# Tuning an antibody Fv against a cold-shock protein

The target was a cold-shock protein from Gammaproteobacteria.

Target sequence: MRDQGRLVEWFDEKGYGFIQPDDAEKERVFLHIKDFARPVPRPIIGCALEYLVILDERGRFRAQQVTYLKASQTRKALKPTKTQSSFQTSPWSAM

Starting Fv, numbered sequentially along each chain: VH: QVQLQQPGAELVKPGASVKLSCKASGYTFTDASFHWVKQRPGRGLEWIGRIDVEVGAAAYNEKFKSKATLQVDKPSSTAYMQLSSLTSEDSAVYYCARRDRGEDGSYYYWGQGTTLTVSS VL: QAVVTQESALTTSPGETVTLTCRSSTGAIGTSIIANWVQEKPDHLFTGLIGGTSNRNPGVPARFSGSLIGDKAALTITGGQTEDEAIYFCALRSPVGVVFGGGTKLTVL

Predicted starting complex, target first:
């Protein structure tokens, strides 16, 4: 089963970042640029991703075979907590 | 080499709030995760929560969600935990522990702890 | 609600090998749960020993090793020394948080 989440942190000089799973209670998942299923340029914060999660030998939850998720496939239309439109107009949601 | 400095003791009155600090020195503050742990005599260790420094995202043990608030201040390289509505049950030693979220994500480095005494 | 179980106390002698264990009541250590080991010495001196099942923290003596044995995490001290007398906590990290075991008091006689 592939998980879905959004890229919320990216450390470009180090080549890694973190995915927030759609399940807000879950720990963020480590993602290295090489974990994308196909080579990508610099990943964009806020983008929706689909991935497998493994436990790596360094004790991290790590993403594997990462792909961009099309908007029609994302849980972004997820039954959002109906936080009013202000949620959608926040700088964070404008990604 | 990461070093974590916590004040040794805090004395506060019931009903007040306190803000405990954990000052980091070392290589990188922004890609770290800070965990907070409570220890009472004879009671072992309780995980309070963690905060990821770069975006300030925090997660909490359900038991502490209404008691603790975690914060970071990047300019001062300091993690904070605020405890509210203090009672004698909050008297304990509180530790911060840092984990590198990147290349050395396996390791935790512990502070020396702050002894909080809540007394009238 | 996961319960993390450790031996309450163990006794060993200098030069002997001892193994401490840690079990989760509900989780699969090593596949979805990460085991860490922490040493507490007198005056609340906490030292991280093992991260990610088997990775020793820098500066931790090689006599400390972490492993999986079946569904348990294990901390093995090979050739134990008198300064290893301490309380050893297992900390289990899942995607949603951390749960500590009750700690094992190791006595070295």
């Amino acid at each position: 089963m592939r998980d879905q989440g959004r890229l919320v942190e990216w450390f470009d000089e180090k080549g890694y970042g973190f995915i927030q799973p759609d399940d807000a209670e879950k720990e963020r998942v480590f993602l290295h640029i090489k974990d994308f299923a196909r080579p990508v340029p610099r990943p964009i914060i806020g983008c929706a991703l689909e991935y497998l999660v493994i436990l790596d030998e360094r004790g991290r939850f790590r993403a594997q075979q990462v792909t961009y998720l099309k908007a029609s496939q994302t849980r972004k239309a997820l039954k959002p907590t109906k936080t009013q439109s202000s949620f959608q107009t926040s700088p964070w949601s404008a990604m | 080499q990461v070093q974590l400095q916590q004040p040794g003791a805090e004395l506060v009155k019931p009903g007040a709030s306190v803000k405990l600090s954990c000052k980091a020195s070392g290589y990188t503050f922004t890609d770290a995760s800070f965990h907070w742990v409570k220890q009472r005599p004879g009671r072992g260790l309780e995980w309070i929560g963690r905060i990821d420094v770069e975006v300030g995202a925090a997660a909490y043990n359900e038991k502490f969600k209404s008691k603790a608030t975690l914060q970071v201040d990047k300019p001062s390289s300091t993690a904070y935990m605020q405890l509210s509505s203090l009672t004698s049950e909050d008297s304990a030693v509180y530790y911060c522990a840092r984990r590198d979220r990147g290349e050395d994500g396996s390791y935790y480095y512990w502070g020396q702890g702050t002894t909080l005494t809540v007394s009238s | 609600q996961a319960v993390v179980t450790q031996e309450s106390a163990l006794t060993t002698s200098p030069g002997e090998t001892v193994t401490l264990t840690c079990r989760s009541s509900t989780g699969a250590i090593g596949t979805s749960i990460i085991a860490n080991w922490v040493q507490e010495k007198p005056d609340h001196l906490f030292t991280g020993l093992i991260g990610g099942t088997s990775n020793r923290n820098p500066g931790v003596p090689a006599r400390f090793s972490g492993s999986l044995i079946g569904d348990k995490a294990a901390l093995t001290i090979t050739g134990g020394q008198t300064e290893d007398e301490a309380i050893y906590f297992c900390a289990l990290r899942s995607p949603v948080g951390v749960v500590f075991g009750g700690g094992t008091k190791l006595t070295v006689l």

All structures and binding effects described here were computed, and none was measured.

## Trial 1

The first replacement was light S94Y in CDR-L3, where the serine only grazed target E27 and F61. The variant was a poorer predicted binder, so the starting Fv remained the parent sequence.

The tyrosine kept just the faint contact with target E27, while light I34 lost its hold on target G59 and R60. The larger ring probably disturbed nearby packing without contributing any of its own.

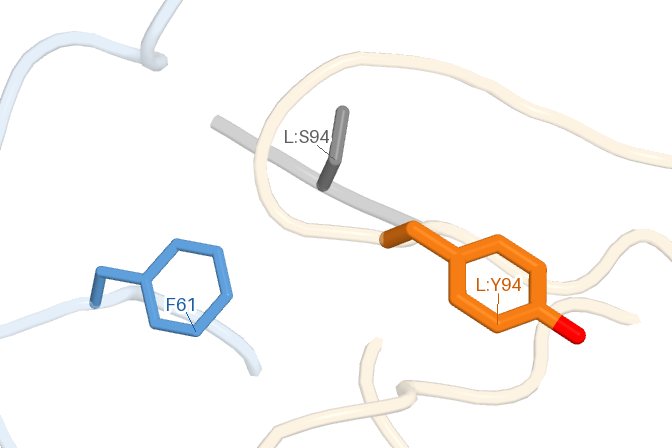
Light S94Y near target F61, with the old side chain gray, the new one orange and the target residue blue. Throughout, dashed lines are the polar contacts of just the one model drawn; the text counts only contacts that most of the models share.

## Trial 2

Heavy D31S/D104G removed two acidic side chains. Heavy D31 in CDR-H1 had brushed target F11, and heavy D104 in CDR-H3 had brushed target R58. The result was a predicted gain, and both replacements entered the parent sequence.

Heavy S31 hydrogen-bonded to target E9 and R28 and rested against target F18, whereas heavy G104 made little contact. A small, neutral hydroxyl plausibly suited a spot bordered by both an acid and a base, although neither replacement was tested alone.

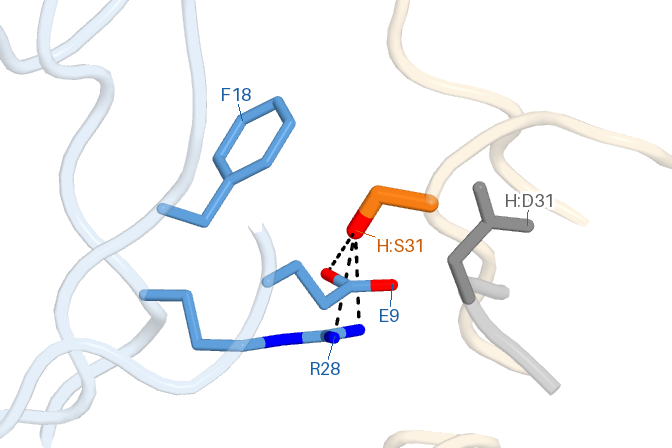
Heavy D31S with target E9, F18 and R28, the old binder superimposed on the new pose.

## Trial 3

Heavy R99Y/E103Y put two tyrosines into CDR-H3. Heavy R99 had formed a salt bridge with target E27, while heavy E103 had leaned on target Y16 and made backbone hydrogen bonds to target Y16 and R60. The pair underperformed badly in silico and was dropped.

Heavy Y103 lay against target K14 and Y16, but heavy Y99 made only glancing contacts, and the pose shifted. Losing the salt bridge was a likely cost, since tyrosine cannot balance a carboxylate's charge, but either replacement could have contributed.

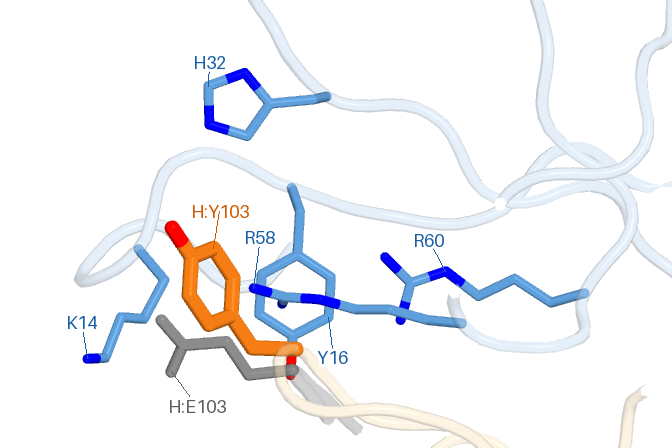
Heavy E103Y with target K14, Y16, H32, R58 and R60.

## Trial 4

Heavy R101Y changed a CDR-H3 arginine that had contacted target F18 and hydrogen-bonded to the backbone of target R28, close to that residue's own positive charge. This variant was a better predicted binder and became the parent sequence.

The tyrosine nestled against both target F18 and R28. Exchanging charge repulsion for aromatic packing apparently outweighed the lost hydrogen bond.

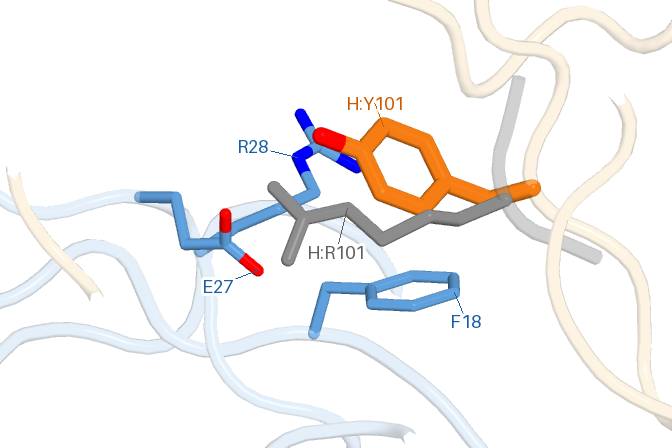
Heavy R101Y with target F18, E27 and R28.

## Trial 5

Heavy H35S/D52N came with light S32F. Heavy H35 in CDR-H1 had no persistent target contact, heavy D52 in CDR-H2 had a salt bridge with target R28, and light S32 in CDR-L1 skimmed target L55 and F61. A large predicted loss followed, leaving the parent sequence unchanged.

Heavy N52 still touched target R28 but no longer paired with its charge. Light F32 scarcely reached the target, and heavy S35 stayed out of contact. The missing salt bridge was a plausible cause, though shrinking heavy H35 might also have weakened support for the loops.

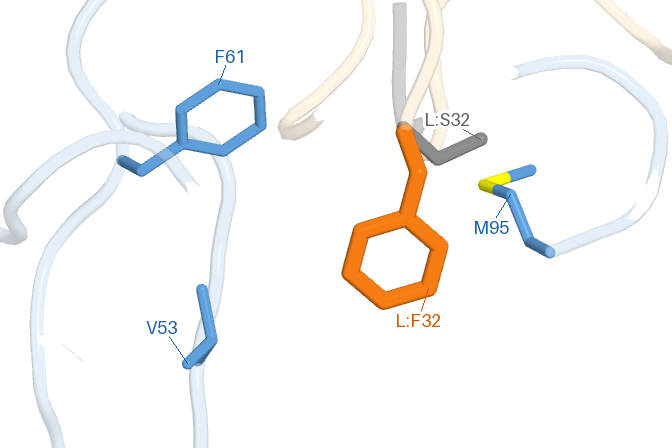
Light S32F with target V53, F61 and M95.

## Trial 6

Light G52N added a side chain in CDR-L2, where glycine had lightly touched target R58 and G59. It was expected to hurt binding and was not kept.

The asparagine hydrogen-bonded to the backbone of target R58 and pressed against target G59. However, the pose moved, and light I34 and R93 both lost their interactions with target G59. The new contacts seemed to come at the expense of established ones.

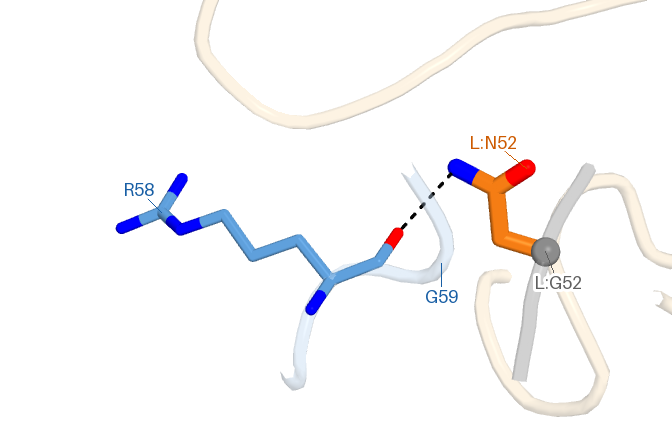
Light G52N with target R58 and G59.

## Trial 7

Heavy T30R was combined with light P95W/V99I. Heavy T30 in CDR-H1 had grazed target E9. In CDR-L3, light P95 had touched target K26 and F61 and bonded backbone to backbone with target E27, while light V99 had no lasting contact. Predicted binding was about the same, and the parent sequence stood.

Heavy R30 formed a salt bridge with target E9, light W95 spread onto target D3, P21, V29 and V53, and light I99 reached target W92 and M95. The contacts did not explain why this broader interface brought no benefit.

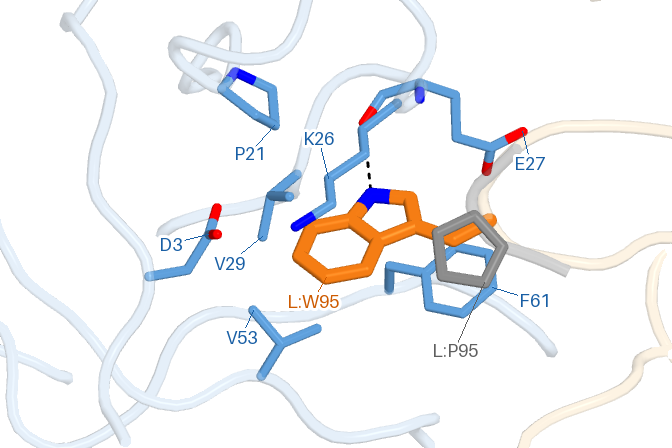
Light P95W with target D3, P21, K26, E27, V29, V53 and F61.

## Trial 8

Light T53S trimmed a CDR-L2 threonine that had no consistent contact with the target. The replacement was neutral in silico and was not carried forward.

The serine was equally uninvolved, suggesting that the missing methyl group mattered little to the interface.

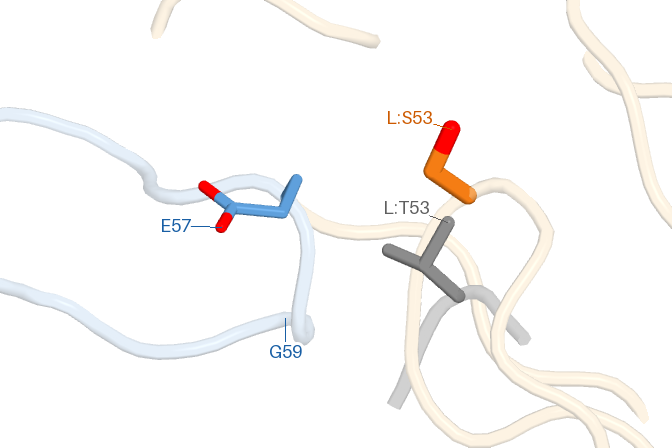
Light T53S with target E57 and G59.

## Trial 9

Light G52F placed an aromatic ring at the CDR-L2 glycine bordering target R58 and G59. It underperformed the parent sequence in silico and was set aside.

The phenylalanine lay across target E57, R58 and G59, and the pose shifted, as it had with asparagine. A projecting side chain here may have forced the Fv into a less favorable position.

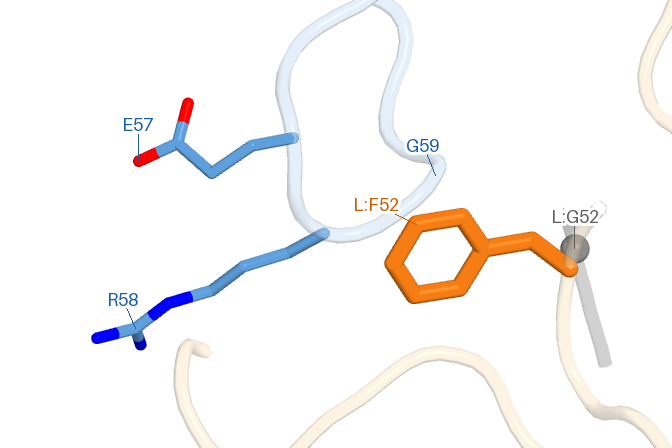
Light G52F with target E57, R58 and G59, the old binder superimposed on the new pose.

## Trial 10

Light I33S/G52P altered the same glycine along with a CDR-L1 isoleucine that just reached target L55. There was no clear predicted gain or loss, so neither was retained.

Light S33 remained marginal, and light P52 met target G59 without moving the pose, although light P95 and V96 lost contact with target K26. Proline's compact ring may have fitted where asparagine and phenylalanine had not.

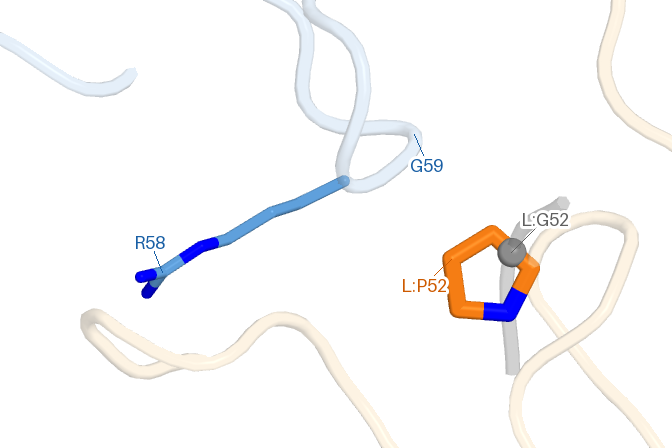
Light G52P with target R58 and G59.

## Trial 11

Heavy E54L was joined by light P95E/V96T. Heavy E54 in CDR-H2 had sat against the like-charged target E9. Both light residues had contacted target K26, with light P95 also engaging target F61 and the backbone of target E27. The combination outperformed the parent sequence in silico and took its place.

In a shifted pose, heavy L54 still touched target E9, which gained a hydrogen bond from heavy T30. Light E95 preserved the proline's contacts despite approaching the acidic target D3, and light T96 met target E25 and K26. Relief of repulsion at target E9 was a reasonable explanation, but no replacement was isolated.

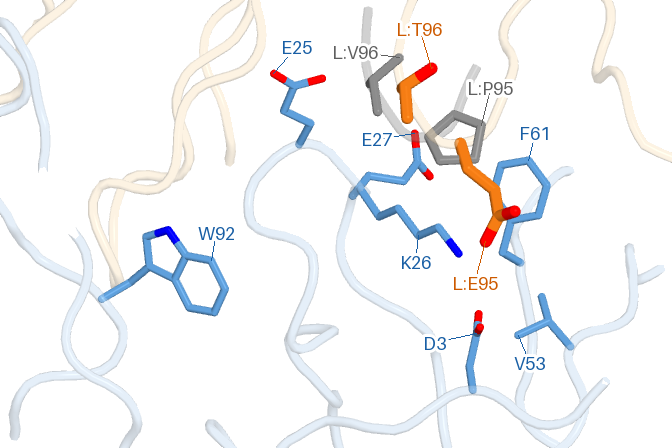
Light P95E/V96T with target D3, E25, K26, E27, V53, F61 and W92.

## Trial 12

Heavy A57S was paired with light I33L. The CDR-H2 alanine had skimmed target Q20 and A24, and the CDR-L1 isoleucine had skimmed target L55. The variant was a comparable predicted binder and was not adopted.

Both new residues kept the same faint contacts, so these conservative changes were probably too peripheral to matter.

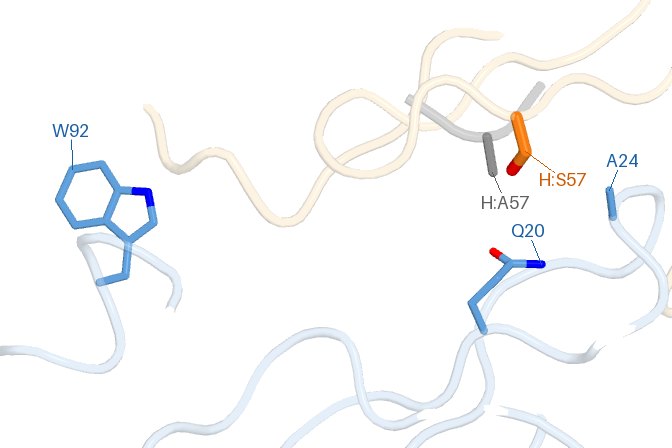
Heavy A57S with target Q20, A24 and W92.

## Trial 13

Heavy T30P/G104D introduced a proline and restored an original aspartate. Heavy T30 had hydrogen-bonded to target E9 and, through its backbone, to target R28, while heavy G104 had brushed target R58 and R60. The pair was expected neither to help nor to hurt, and the parent sequence was retained.

Heavy P30 lost those hydrogen bonds, and heavy D104 formed a salt bridge with target R58. The effects may have cancelled, or each may have been small.

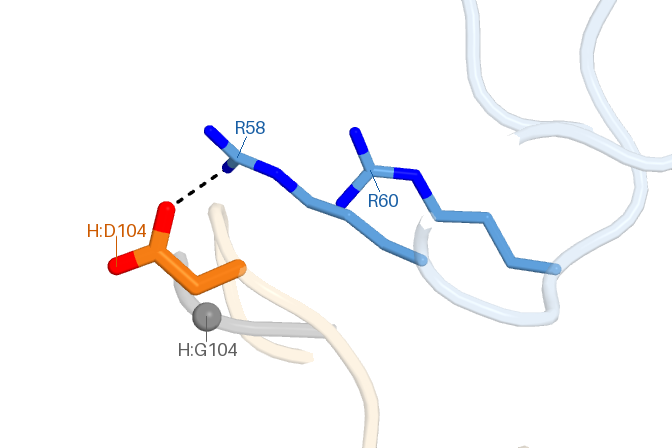
Heavy G104D with target R58 and R60.

## Trial 14

Heavy V55W accompanied light E95D. The CDR-H2 valine had rested on target V8 and Q20, and the glutamate had engaged target K26, E27 and F61 near target D3. The outcome was a predicted loss, and both were discarded.

Heavy W55 held target V8 but lost target Q20, and heavy T30 lost its hydrogen bond to target E9. Light D95 kept the glutamate's contacts while avoiding target D3. Tryptophan's bulk was therefore the likelier problem, though it was not tested separately.

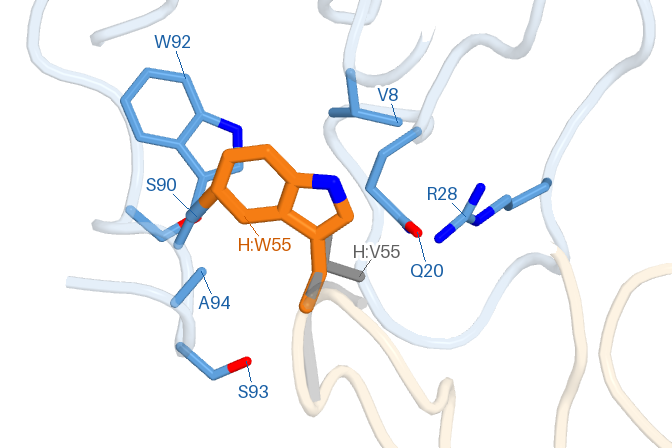
Heavy V55W with target residues including V8, Q20, R28 and W92.

## Trial 15

Heavy V55T/A58T/Y108T introduced three threonines. In CDR-H2, heavy V55 had contacted target V8 and Q20, and heavy A58 had grazed target A24 and E25. Heavy Y108 in CDR-H3 had no stable contact. The variant roughly matched the parent sequence in silico and did not displace it.

Heavy T55 kept the valine's packing and added a hydrogen bond to target Q20, while the other threonines stayed peripheral. The pose shifted and heavy E103 lost contacts with target Y16 and R58, possibly offsetting any benefit.

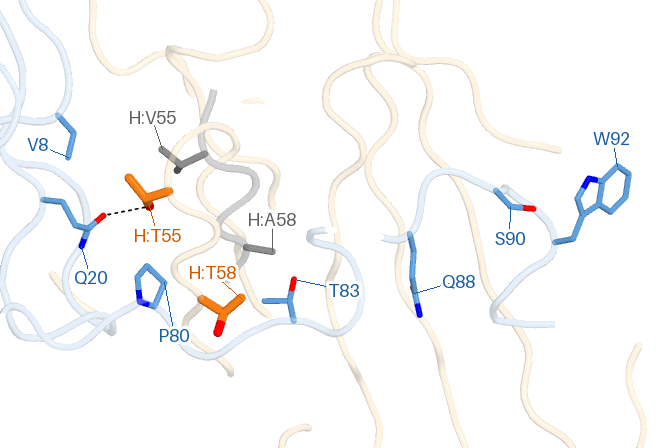
Heavy V55T/A58T with target residues including V8, Q20 and W92.

## The final design and what the predictions favored

The best design came from trial 11 and carried heavy D31S/E54L/R101Y/D104G and light P95E/V96T. It was a far better predicted binder than the starting Fv, with a confidently modelled interface.

Final sequence: VH: QVQLQQPGAELVKPGASVKLSCKASGYTFTSASFHWVKQRPGRGLEWIGRIDVLVGAAAYNEKFKSKATLQVDKPSSTAYMQLSSLTSEDSAVYYCARRDYGEGGSYYYWGQGTTLTVSS VL: QAVVTQESALTTSPGETVTLTCRSSTGAIGTSIIANWVQEKPDHLFTGLIGGTSNRNPGVPARFSGSLIGDKAALTITGGQTEDEAIYFCALRSETGVVFGGGTKLTVL

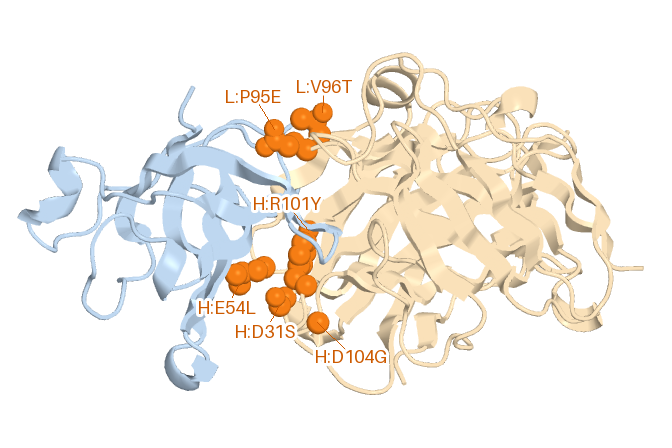
The final complex, with the target pale blue, the binder pale orange and side chains that differ from the start as orange spheres.

The predictions favored complementary charges at target E27 and R28. Heavy R99 and light R93 paired with the glutamate and heavy D52 with the arginine, and both large predicted losses included removal of one of these bridges. Where like charges met, neutral side chains were preferred: an aromatic at heavy 101 against target F18 and R28 and, within a combined change, leucine at heavy 54 beside target E9. Small hydroxyl residues at heavy 30 and 31 supplied hydrogen bonds to that same acid.

Hydrophobic light I34 covered target L55 and G59 through F61. Light 95 kept its backbone bond to target E27 with every side chain tried, and a valine-sized residue at heavy 55 fitted target V8 and Q20.

The predictions argued against breaking the central salt bridges, placing projecting side chains at light 52, and adding a large aromatic at light 94 or, less certainly, heavy 55. They favored matching the target's local charge and available space over simply adding contacts.